# Side-chain changes in a minibinder for biotin ligase

The site on biotin--[biotin carboxyl-carrier protein] ligase posed a mixed chemical problem. Small glycine and alanine residues left backbone exposed beside hydrophobic patches and charged groups, so a 91-residue minibinder had to cover nonpolar surface while accommodating polar atoms.

Target sequence: MGFALGLRARAAEYRLVSFESAGSTNAEALKRMRMDERGPLWLATAHQTAGHGRRQRAWISPPGNLACSIIEALKTDHAGAATLGFAAGLALETALRQVSGGAASFSLKWPNDVLANGAKLGGILIEAEATPDGLAAVVGMGVNVVAAPEGTPYPAISLQALGIATDAETLFTALTDAWAEWFEVWDHGRGFEAIRTQWLIRAAGLGAPIQVRQGDRVIDGVFETIDEAGRLIVSRNGESTKVAAGDVYFGAAMSAGAA

Starting binder: MKRIEFKTVYNLKVLLKILKKYGIDIEEFLNSDAFKQFLSEEERKELKEVFKEIAETDIDAELTLTTTYYIDEENNLISLRKSPKLRRLKR

Modelled complex:
């Protein structure tokens, strides 16, 4: 059985292209967008062989993991588009809760990670470009359904390791419906206040000490909030720092040892 | 087998102020997956009482959440342990 759109996505006239395997669904989506595709169009595979995460990090998925991208035409500028990732996180969390039946706890790690029981389960990569018809975005999403990547600096997990009996296709169908809902709430940035509130409720580490790493720079403080532009607000000694990008850590990884 | 440990220490007065400042419903937050995954039902009830004490008498309190991952030689998660510790601080 192949990939299929959910009922809400079909009613909202989303389209779907699926691949037995693909190098990168974001790359395929960008190619189509540059050839005048404006969406809403999903691209999906359970076998991504050359995917990338943020800062050109490899996102190579074993067969059975979900890799997908959605092309959307946007009615906003780059500043508004910067908030779309939070809607994507909500869509992923919603779909994951639906297919998992309460078997795991999901949370969102700023800016683009979805966690299961505190370990990284999936990620989001947004690529927006100007087109003759306005701004368009490719929103890539990857989920560790059958296997988690090895050697990651932050612990990773898969749905299979959690004992959750689902597959990439079942998760994708739920995701397309959750996306249709949350994209509508986001409303091209106009709904970001509602998105932000719901995202913060699901956020890992809200109100706790965190560390944000930006290359060699380290920012320590309390995770206070996300601002109207989607930046992380970290407070320390009564002073706030706005962070546009970085890797968040909750406490230091303290030890690794043989059992 | 490898073990990786994360520890987060909440100042509960700070957490409460943040939730109020940004209009986040405290009950909804405490029942969210992001937070409740660390606490039993009894521990959540105790935490709610500590929040009432903070609001009424301005005490200091801490919640320490420790998460430990046990990972095999192939980097697969073997098990995950979560250990909350709630502590009222003397004034």
């Amino acid at each position: 059985m192949g990939f299929a759109l959910g009922l809400r996505a079909r009613a909202a006239e989303y389209r779907l292209v699926s691949f037995e395997s693909a190098g990168s669904t974001n790359a395929e989506a960008l190619k189509r967008m540059r050839m005048d595709e404006r969406g809403p169009l999903w691209l999906a595979t359970a076998h991504q062989t050359a995917g990338h995460g943020r800062r050109q990090r490899a996102w190579i998925s074993p067969p059975g993991n979900l890799a997908c991208s959605i092309i959307e035409a946007l009615k906003t500028d780059h500043a508004g588009a910067a908030t779309l990732g939070f809607a994507a996180g909500l869509a992923l969390e919603t779909a994951l809760r639906q297919v998992s039946g309460g078997a795991a706890s999901f949370s969102l790690k700023w800016p683009n990670d979805v966690l299961a029981n505190g370990a990284k389960l999936g990620g989001i990569l947004i690529e927006a470009e100007a087109t003759p018809d306005g701004l368009a975005a490719v929103v890539g999403m990857g989920v560790n359904v059958v296997a988690a990547p090895e050697g990651t600096p932050y612990p990773a997990i898969s749905l299979q390791a959690l004992g959750i009996a689902t597959d990439a296709e079942t998760l994708f169908t739920a995701l397309t419906d959750a996306w249709a809902e949350w994209f509508e709430v986001w409303d091209h940035g106009r709904g970001f206040e509602a998105i932000r509130t719901q995202w913060l409720i699901r956020a890992a580490g809200l109100g706790a000490p965190i560390q944000v790493r930006q290359g060699d720079r380290v920012i320590d403080g309390v995770f206070e909030t996300i601002d109207e532009a989607g930046r992380l607000i970290v407070s320390r000694n009564g002073e706030s720092t706005k962070v546009a990008a970085g890797d968040v850590y909750f406490g230091a990884a303290m030890s690794a040892g043989a059992a | 087998m490898k073990r990786i440990e994360f520890k987060t220490v909440y100042n509960l007065k700070v957490l409460l102020k943040i939730l109020k400042k940004y209009g986040i419903d405290i009950e909804e937050f405490l029942n969210s997956d992001a937070f409740k995954q660390f606490l039993s039902e009894e521990e959540r009830k105790e935490l709610k009482e500590v929040f009432k004490e903070i609001a009424e008498t301005d005490i200091d309190a801490e919640l320490t959440l420790t998460t430990t991952y046990y990972i095999d030689e192939e980097n697969n998660l073997i098990s995950l342990r979560k250990s909350p510790k709630l502590r009222r601080l003397k004034r």

All structures and binding effects came from calculation, not experiment. Each variant was built on and compared with the baseline, the best design up to that point.

## K21W/Y22H

In the binder's first helix, Lys21 formed a salt bridge with target Glu224, while Tyr22 hydrogen-bonded to that glutamate and lay against it and Thr225. With tryptophan and histidine in their places, computed binding went down sharply.

Both new rings met target Thr225, and His22 hydrogen-bonded to it and reached Leu200, which binder Ile24 stopped touching. Neither engaged Glu224. Leaving that carboxylate without its partners was the likely cost, though the two changes could not be separated.

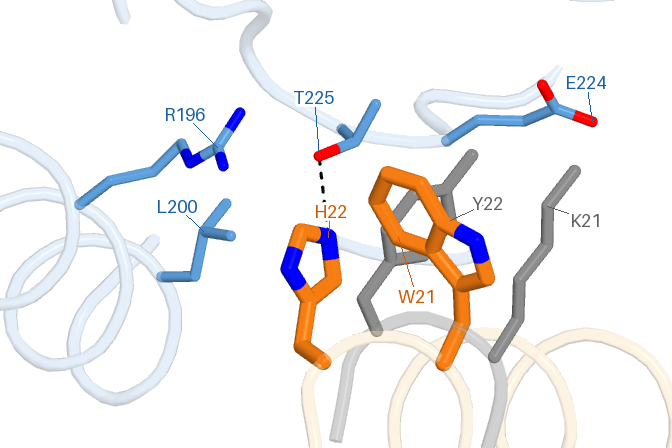
K21W/Y22H near target Leu200, Glu224 and Thr225, with old side chains in gray, new ones in orange and target residues in blue. Throughout, dashed lines are the polar contacts of just the one model drawn; the text counts only contacts that most of the models share.

## I71Y

Ile71, in the binder's second strand, had no consistent contact with the target. Tyrosine left computed binding about level and was not kept. The larger ring only grazed target Ala156, probably too little to matter.

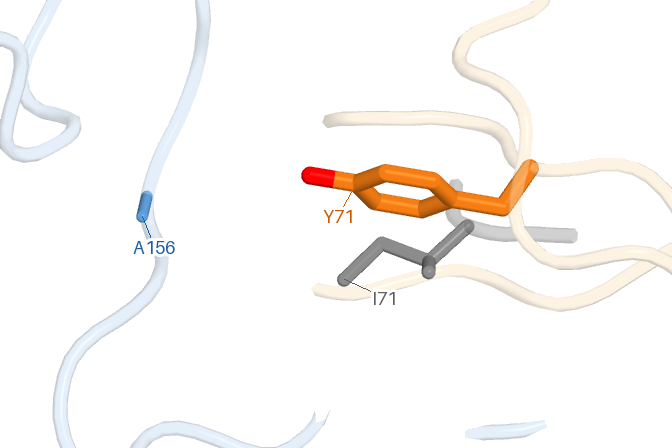
I71Y beside target Ala156.

## Y10L

Tyr10, in the binder's first strand, rested on target Gly207 and Ala208. The leucine variant was less likely to bind, by the model.

Leu10 retained only Ala208, and binder Phe6 and Asn75 lost their packing against target Tyr154 and Glu150, respectively. A flat ring may cover such small residues better than a branched chain does.

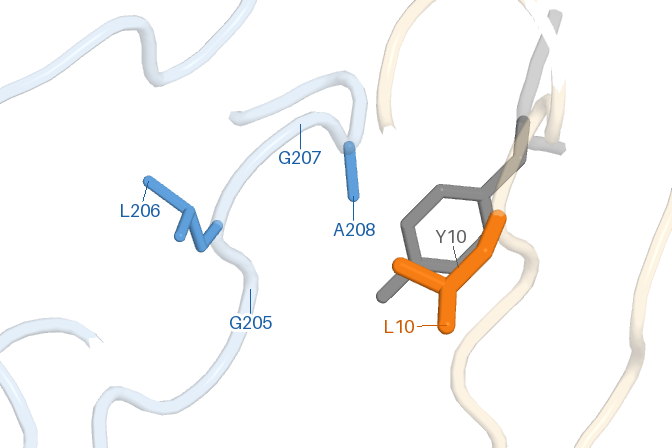
Y10L against the target stretch from Gly205 to Ala208.

## A34N/Y69F

Ala34, in the binder's third helix, touched target Ser107. Tyr69, in its second strand, hydrogen-bonded to the backbone of target Asn117 and contacted Ala119. Computed binding went up with asparagine and phenylalanine, and this variant became the baseline.

Asn34 hydrogen-bonded to the backbone of target Ala203, while Phe69, lacking the hydroxyl, settled against Asn117 and Ile157. An amide suits exposed backbone and a phenyl ring suits isoleucine, so either change, or both, could have supplied the gain.

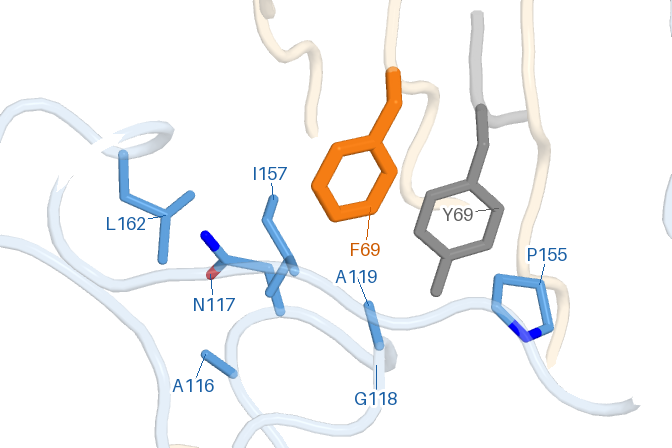
Y69F among target residues including Asn117, Ala119 and Ile157.

## E5W/T67Y

On the binder's strands, Glu5 brushed target Ala253, Met254 and Ser255, and Thr67 brushed Asn117. Introducing tryptophan and tyrosine made little difference to computed binding, so the baseline stood.

Trp5 lay along the same target stretch, with a backbone-to-backbone hydrogen bond to Ala253, and Tyr67 covered Asn117 and Gly118. Binder Asp33 gained a salt bridge to target Arg97, but binder Ile4 lost Pro155, and Phe6 lost Gly118 and Ala119. Gains and losses may have cancelled.

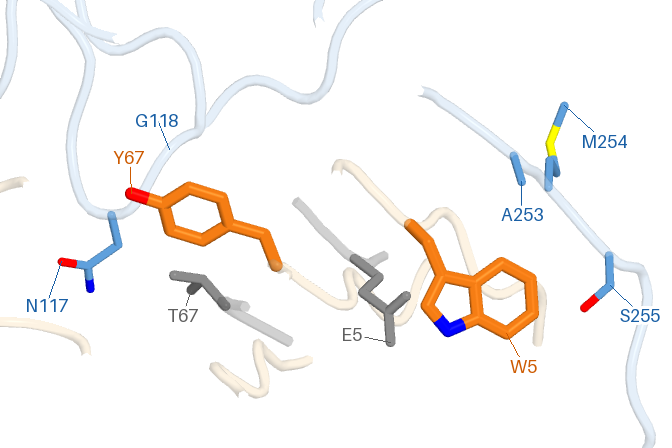
E5W/T67Y with target Asn117, Gly118 and Ala253 to Ser255.

## Y10I

Binder Tyr10, still over target Gly207 and Ala208, was replaced with isoleucine. By the model, this variant was far less likely to bind.

Ile10 only skimmed those residues, and binder Glu28 lost a hydrogen bond to target Gln198, although new contacts appeared elsewhere. Branching near the backbone probably made isoleucine a poor substitute for the ring's reach and flat face.

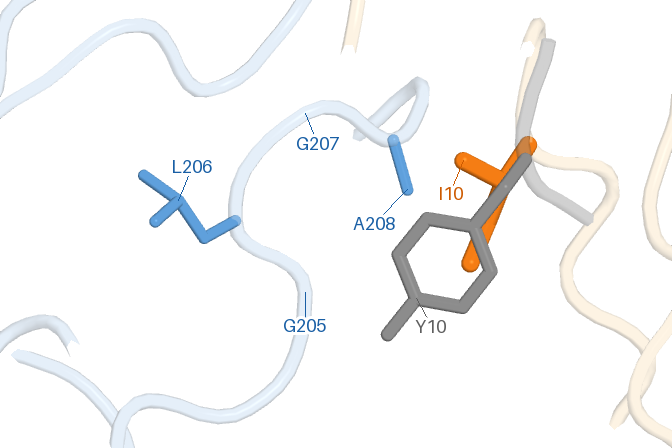
Y10I next to target Gly207 and Ala208.

## L15E

Leu15, in the binder's first helix, made glancing contact with target Leu206 and Gly207. Glutamate sent computed binding steeply down.

The model could not place this binder reliably, so its contacts offered no explanation. A charge may have been unwelcome beside that nonpolar patch, or may have disturbed the binder's own fold.

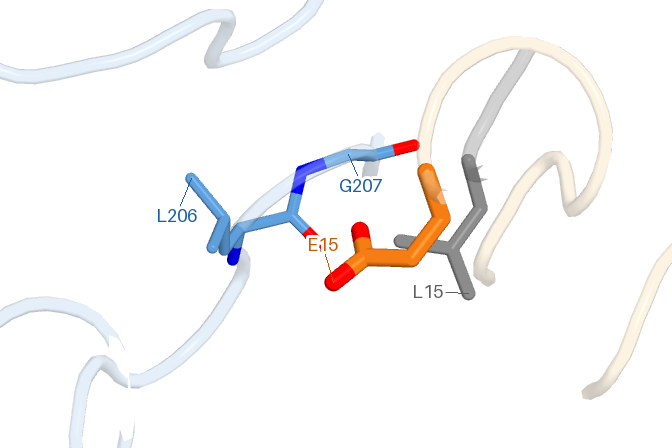
L15E near target Leu206 and Gly207.

## Y10L/E28L

Here leucine replaced both binder Tyr10, over target Gly207 and Ala208, and Glu28 in the second helix, which hydrogen-bonded to target Gln198 and leaned on Ile201. Computed binding went down.

Leu10 touched both of the tyrosine's partners this time. Leu28 kept Ile201, now also met by binder Phe29, but could not bond to Gln198. Since Y10L alone had been unfavorable on the earlier baseline, the missing ring might have sufficed, leaving the effect of E28L uncertain.

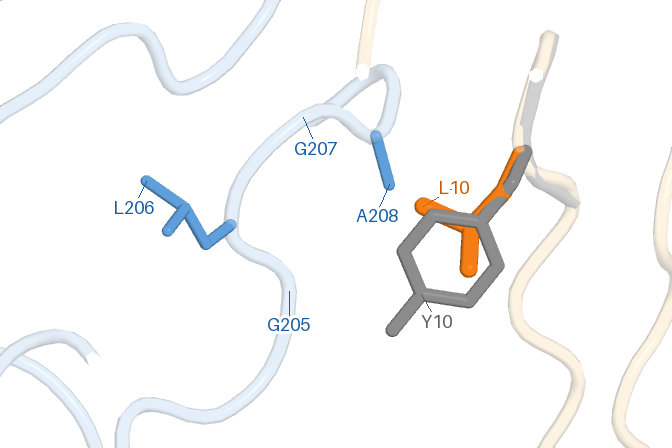
Y10L beside target Gly205, Leu206, Gly207 and Ala208.

## K7I

Lys7, in the binder's first strand, lightly touched target Phe250 and Ala252. The isoleucine variant was about as likely to bind, by the model, and was set aside. Ile7 met target Ala253 and binder Thr67 closed against Asn117, but these small contacts apparently added little.

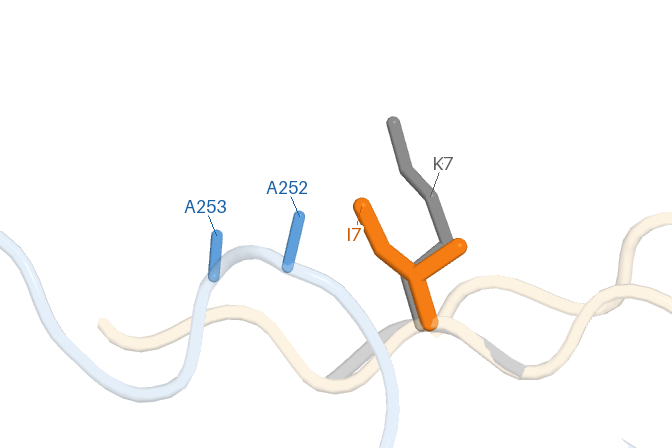
K7I with target Ala252 and Ala253.

## K21L/K82R

Binder Lys21 paired with target Glu224, and Lys82, in the binder's third strand, hydrogen-bonded to target Asn117. Changing them to leucine and arginine brought computed binding down.

Arg82 preserved the bond to Asn117, whereas Leu21 scarcely reached Glu224. The lost salt bridge was the likelier cause, consistent with K21W/Y22H, though position 21 was never changed alone.

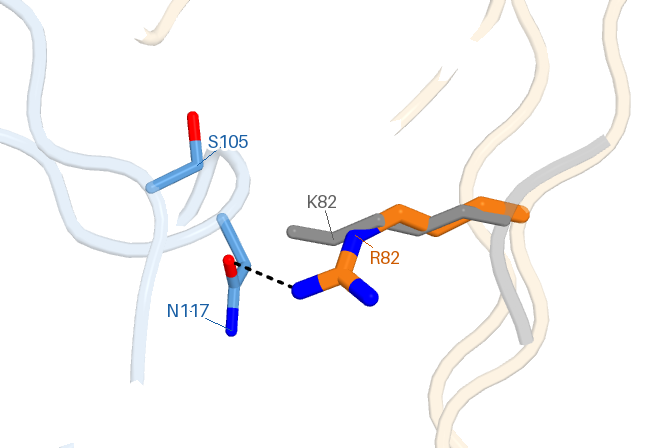
K82R near target Ser105 and Asn117.

## R3H

Arg3, in the binder's first strand, skirted target Ser255, Ala256 and Gly257. Computed binding held roughly steady with histidine, and the baseline stayed. His3 hydrogen-bonded to Ser255, but a bond near the target's chain end may have been little better than one to water.

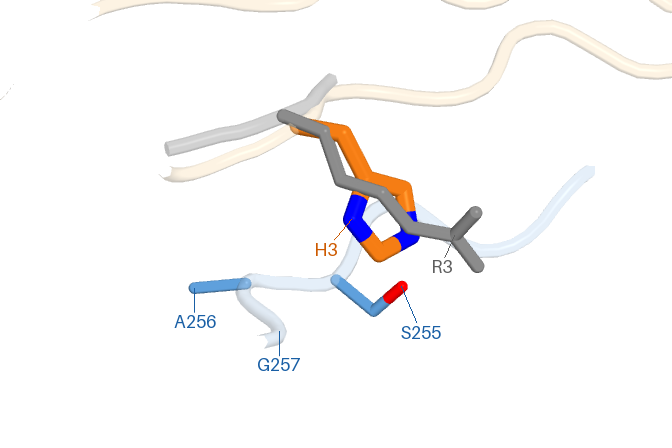
R3H alongside target Ser255, Ala256 and Gly257.

## S79K

Ser79, in the binder's third strand, had no lasting contact with the target. With lysine there, the design was more likely to bind, by the model, and became the new baseline.

Lys79 had no persistent partner on the target either, so contacts did not explain the gain. An effect on the binder's fold or overall charge was possible.

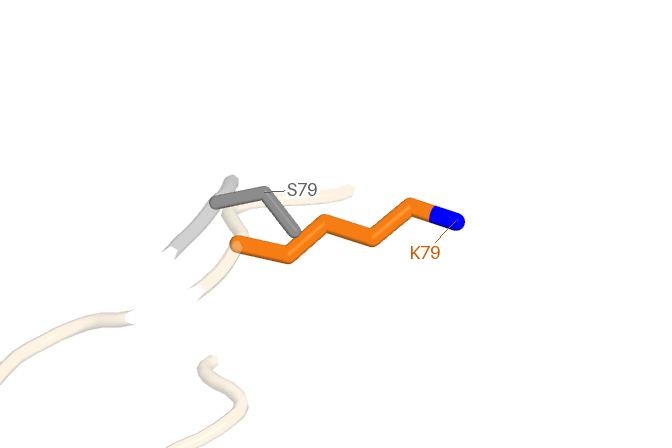
S79K, with no target residue close enough to be drawn.

## F29L

Phe29, in the binder's second helix, sat against target Leu206. Leucine left computed binding essentially unchanged and was not carried forward.

Leu29 contacted target Ile201 instead, and binder Lys82 lost its bond to Asn117. One hydrophobic contact seemed able to stand in for another here.

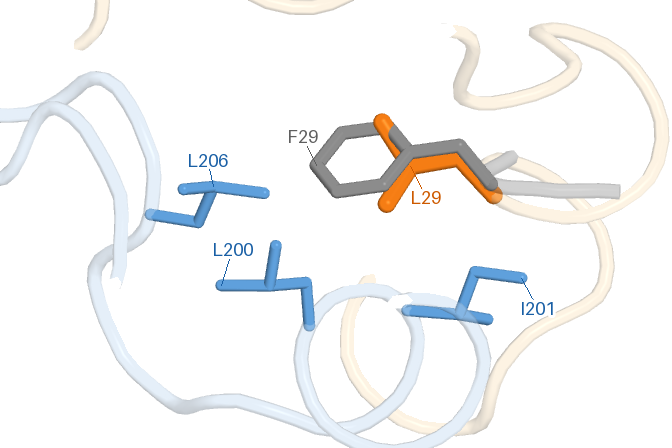
F29L among target Leu200, Ile201 and Leu206.

## D33T/L80W

Asp33, in the binder's third helix, touched target Ser105 and hydrogen-bonded to the Phe106 backbone, but lay near the like-charged Glu93. Leu80, in its third strand, rested against target Asn117. With threonine and tryptophan, computed binding went down heavily, and the baseline was retained.

Thr33 removed the repulsion, contacted target Ser105 and Phe106, and made a backbone hydrogen bond with Ser105. Trp80 extended to target Leu162. Despite some added packing elsewhere, binder Asn34 lost its bond to the target's Arg202 backbone, and binder Asn75 lost Glu150. Either change might have shifted the binder enough to break those polar contacts.

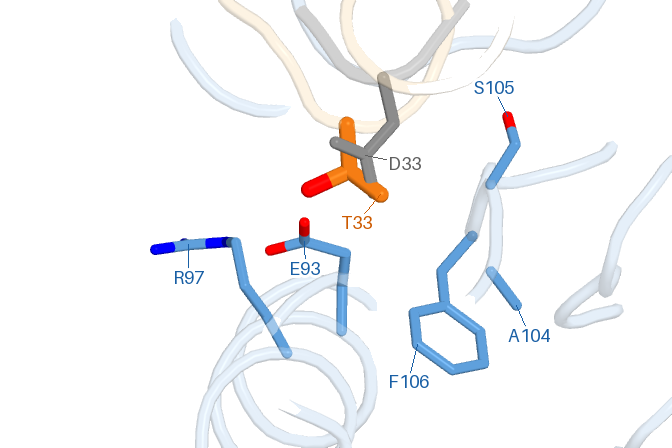
D33T with target Glu93, Arg97, Ser105 and Phe106.

## What the predictions favored at this site

The best design carried A34N, Y69F and S79K. By the model, it was far more likely to bind than the starting binder, and its interface was predicted with confidence.

Final binder: MKRIEFKTVYNLKVLLKILKKYGIDIEEFLNSDNFKQFLSEEERKELKEVFKEIAETDIDAELTLTTTFYIDEENNLIKLRKSPKLRRLKR

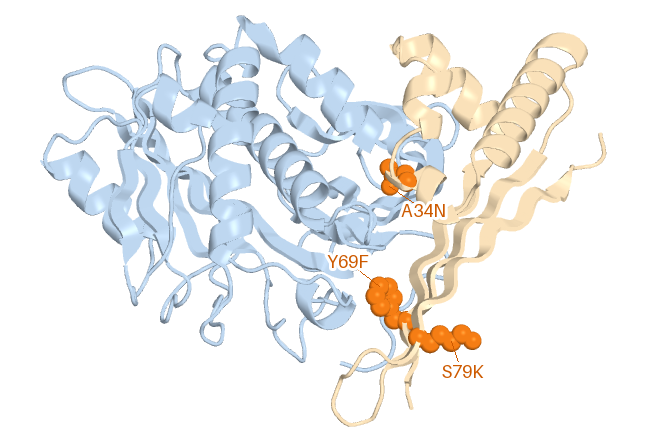
The whole final complex, with the target pale blue, the binder pale orange and side chains that differ from the start as orange spheres.

The predictions favored an aromatic ring at binder position 10 over target Gly207 and Ala208, and a cation at 21 with a hydrogen-bonding ring at 22 facing Glu224. They also favored an amide at 34 against the target's Arg202 and Ala203 backbone, together with phenylalanine at 69 against Asn117 and Ile157. Lysine at 79 helped for unclear reasons.

Binder Ile4 and Phe6 covered target Pro155, while Ile24 met Leu200 and Phe29 met Leu206, with leucine also tolerated at 29. Binder Glu28, Ser32, Asp33, Asn75 and Lys82 supplied further hydrogen bonds, though none was changed alone.

New contacts from binder positions 3, 5, 7, 67 and 71 brought no clear predicted gain. The changes to avoid, by the model, were leucine or isoleucine at 10, glutamate at 15, the D33T/L80W pair, and combinations that broke the salt bridge to target Glu224.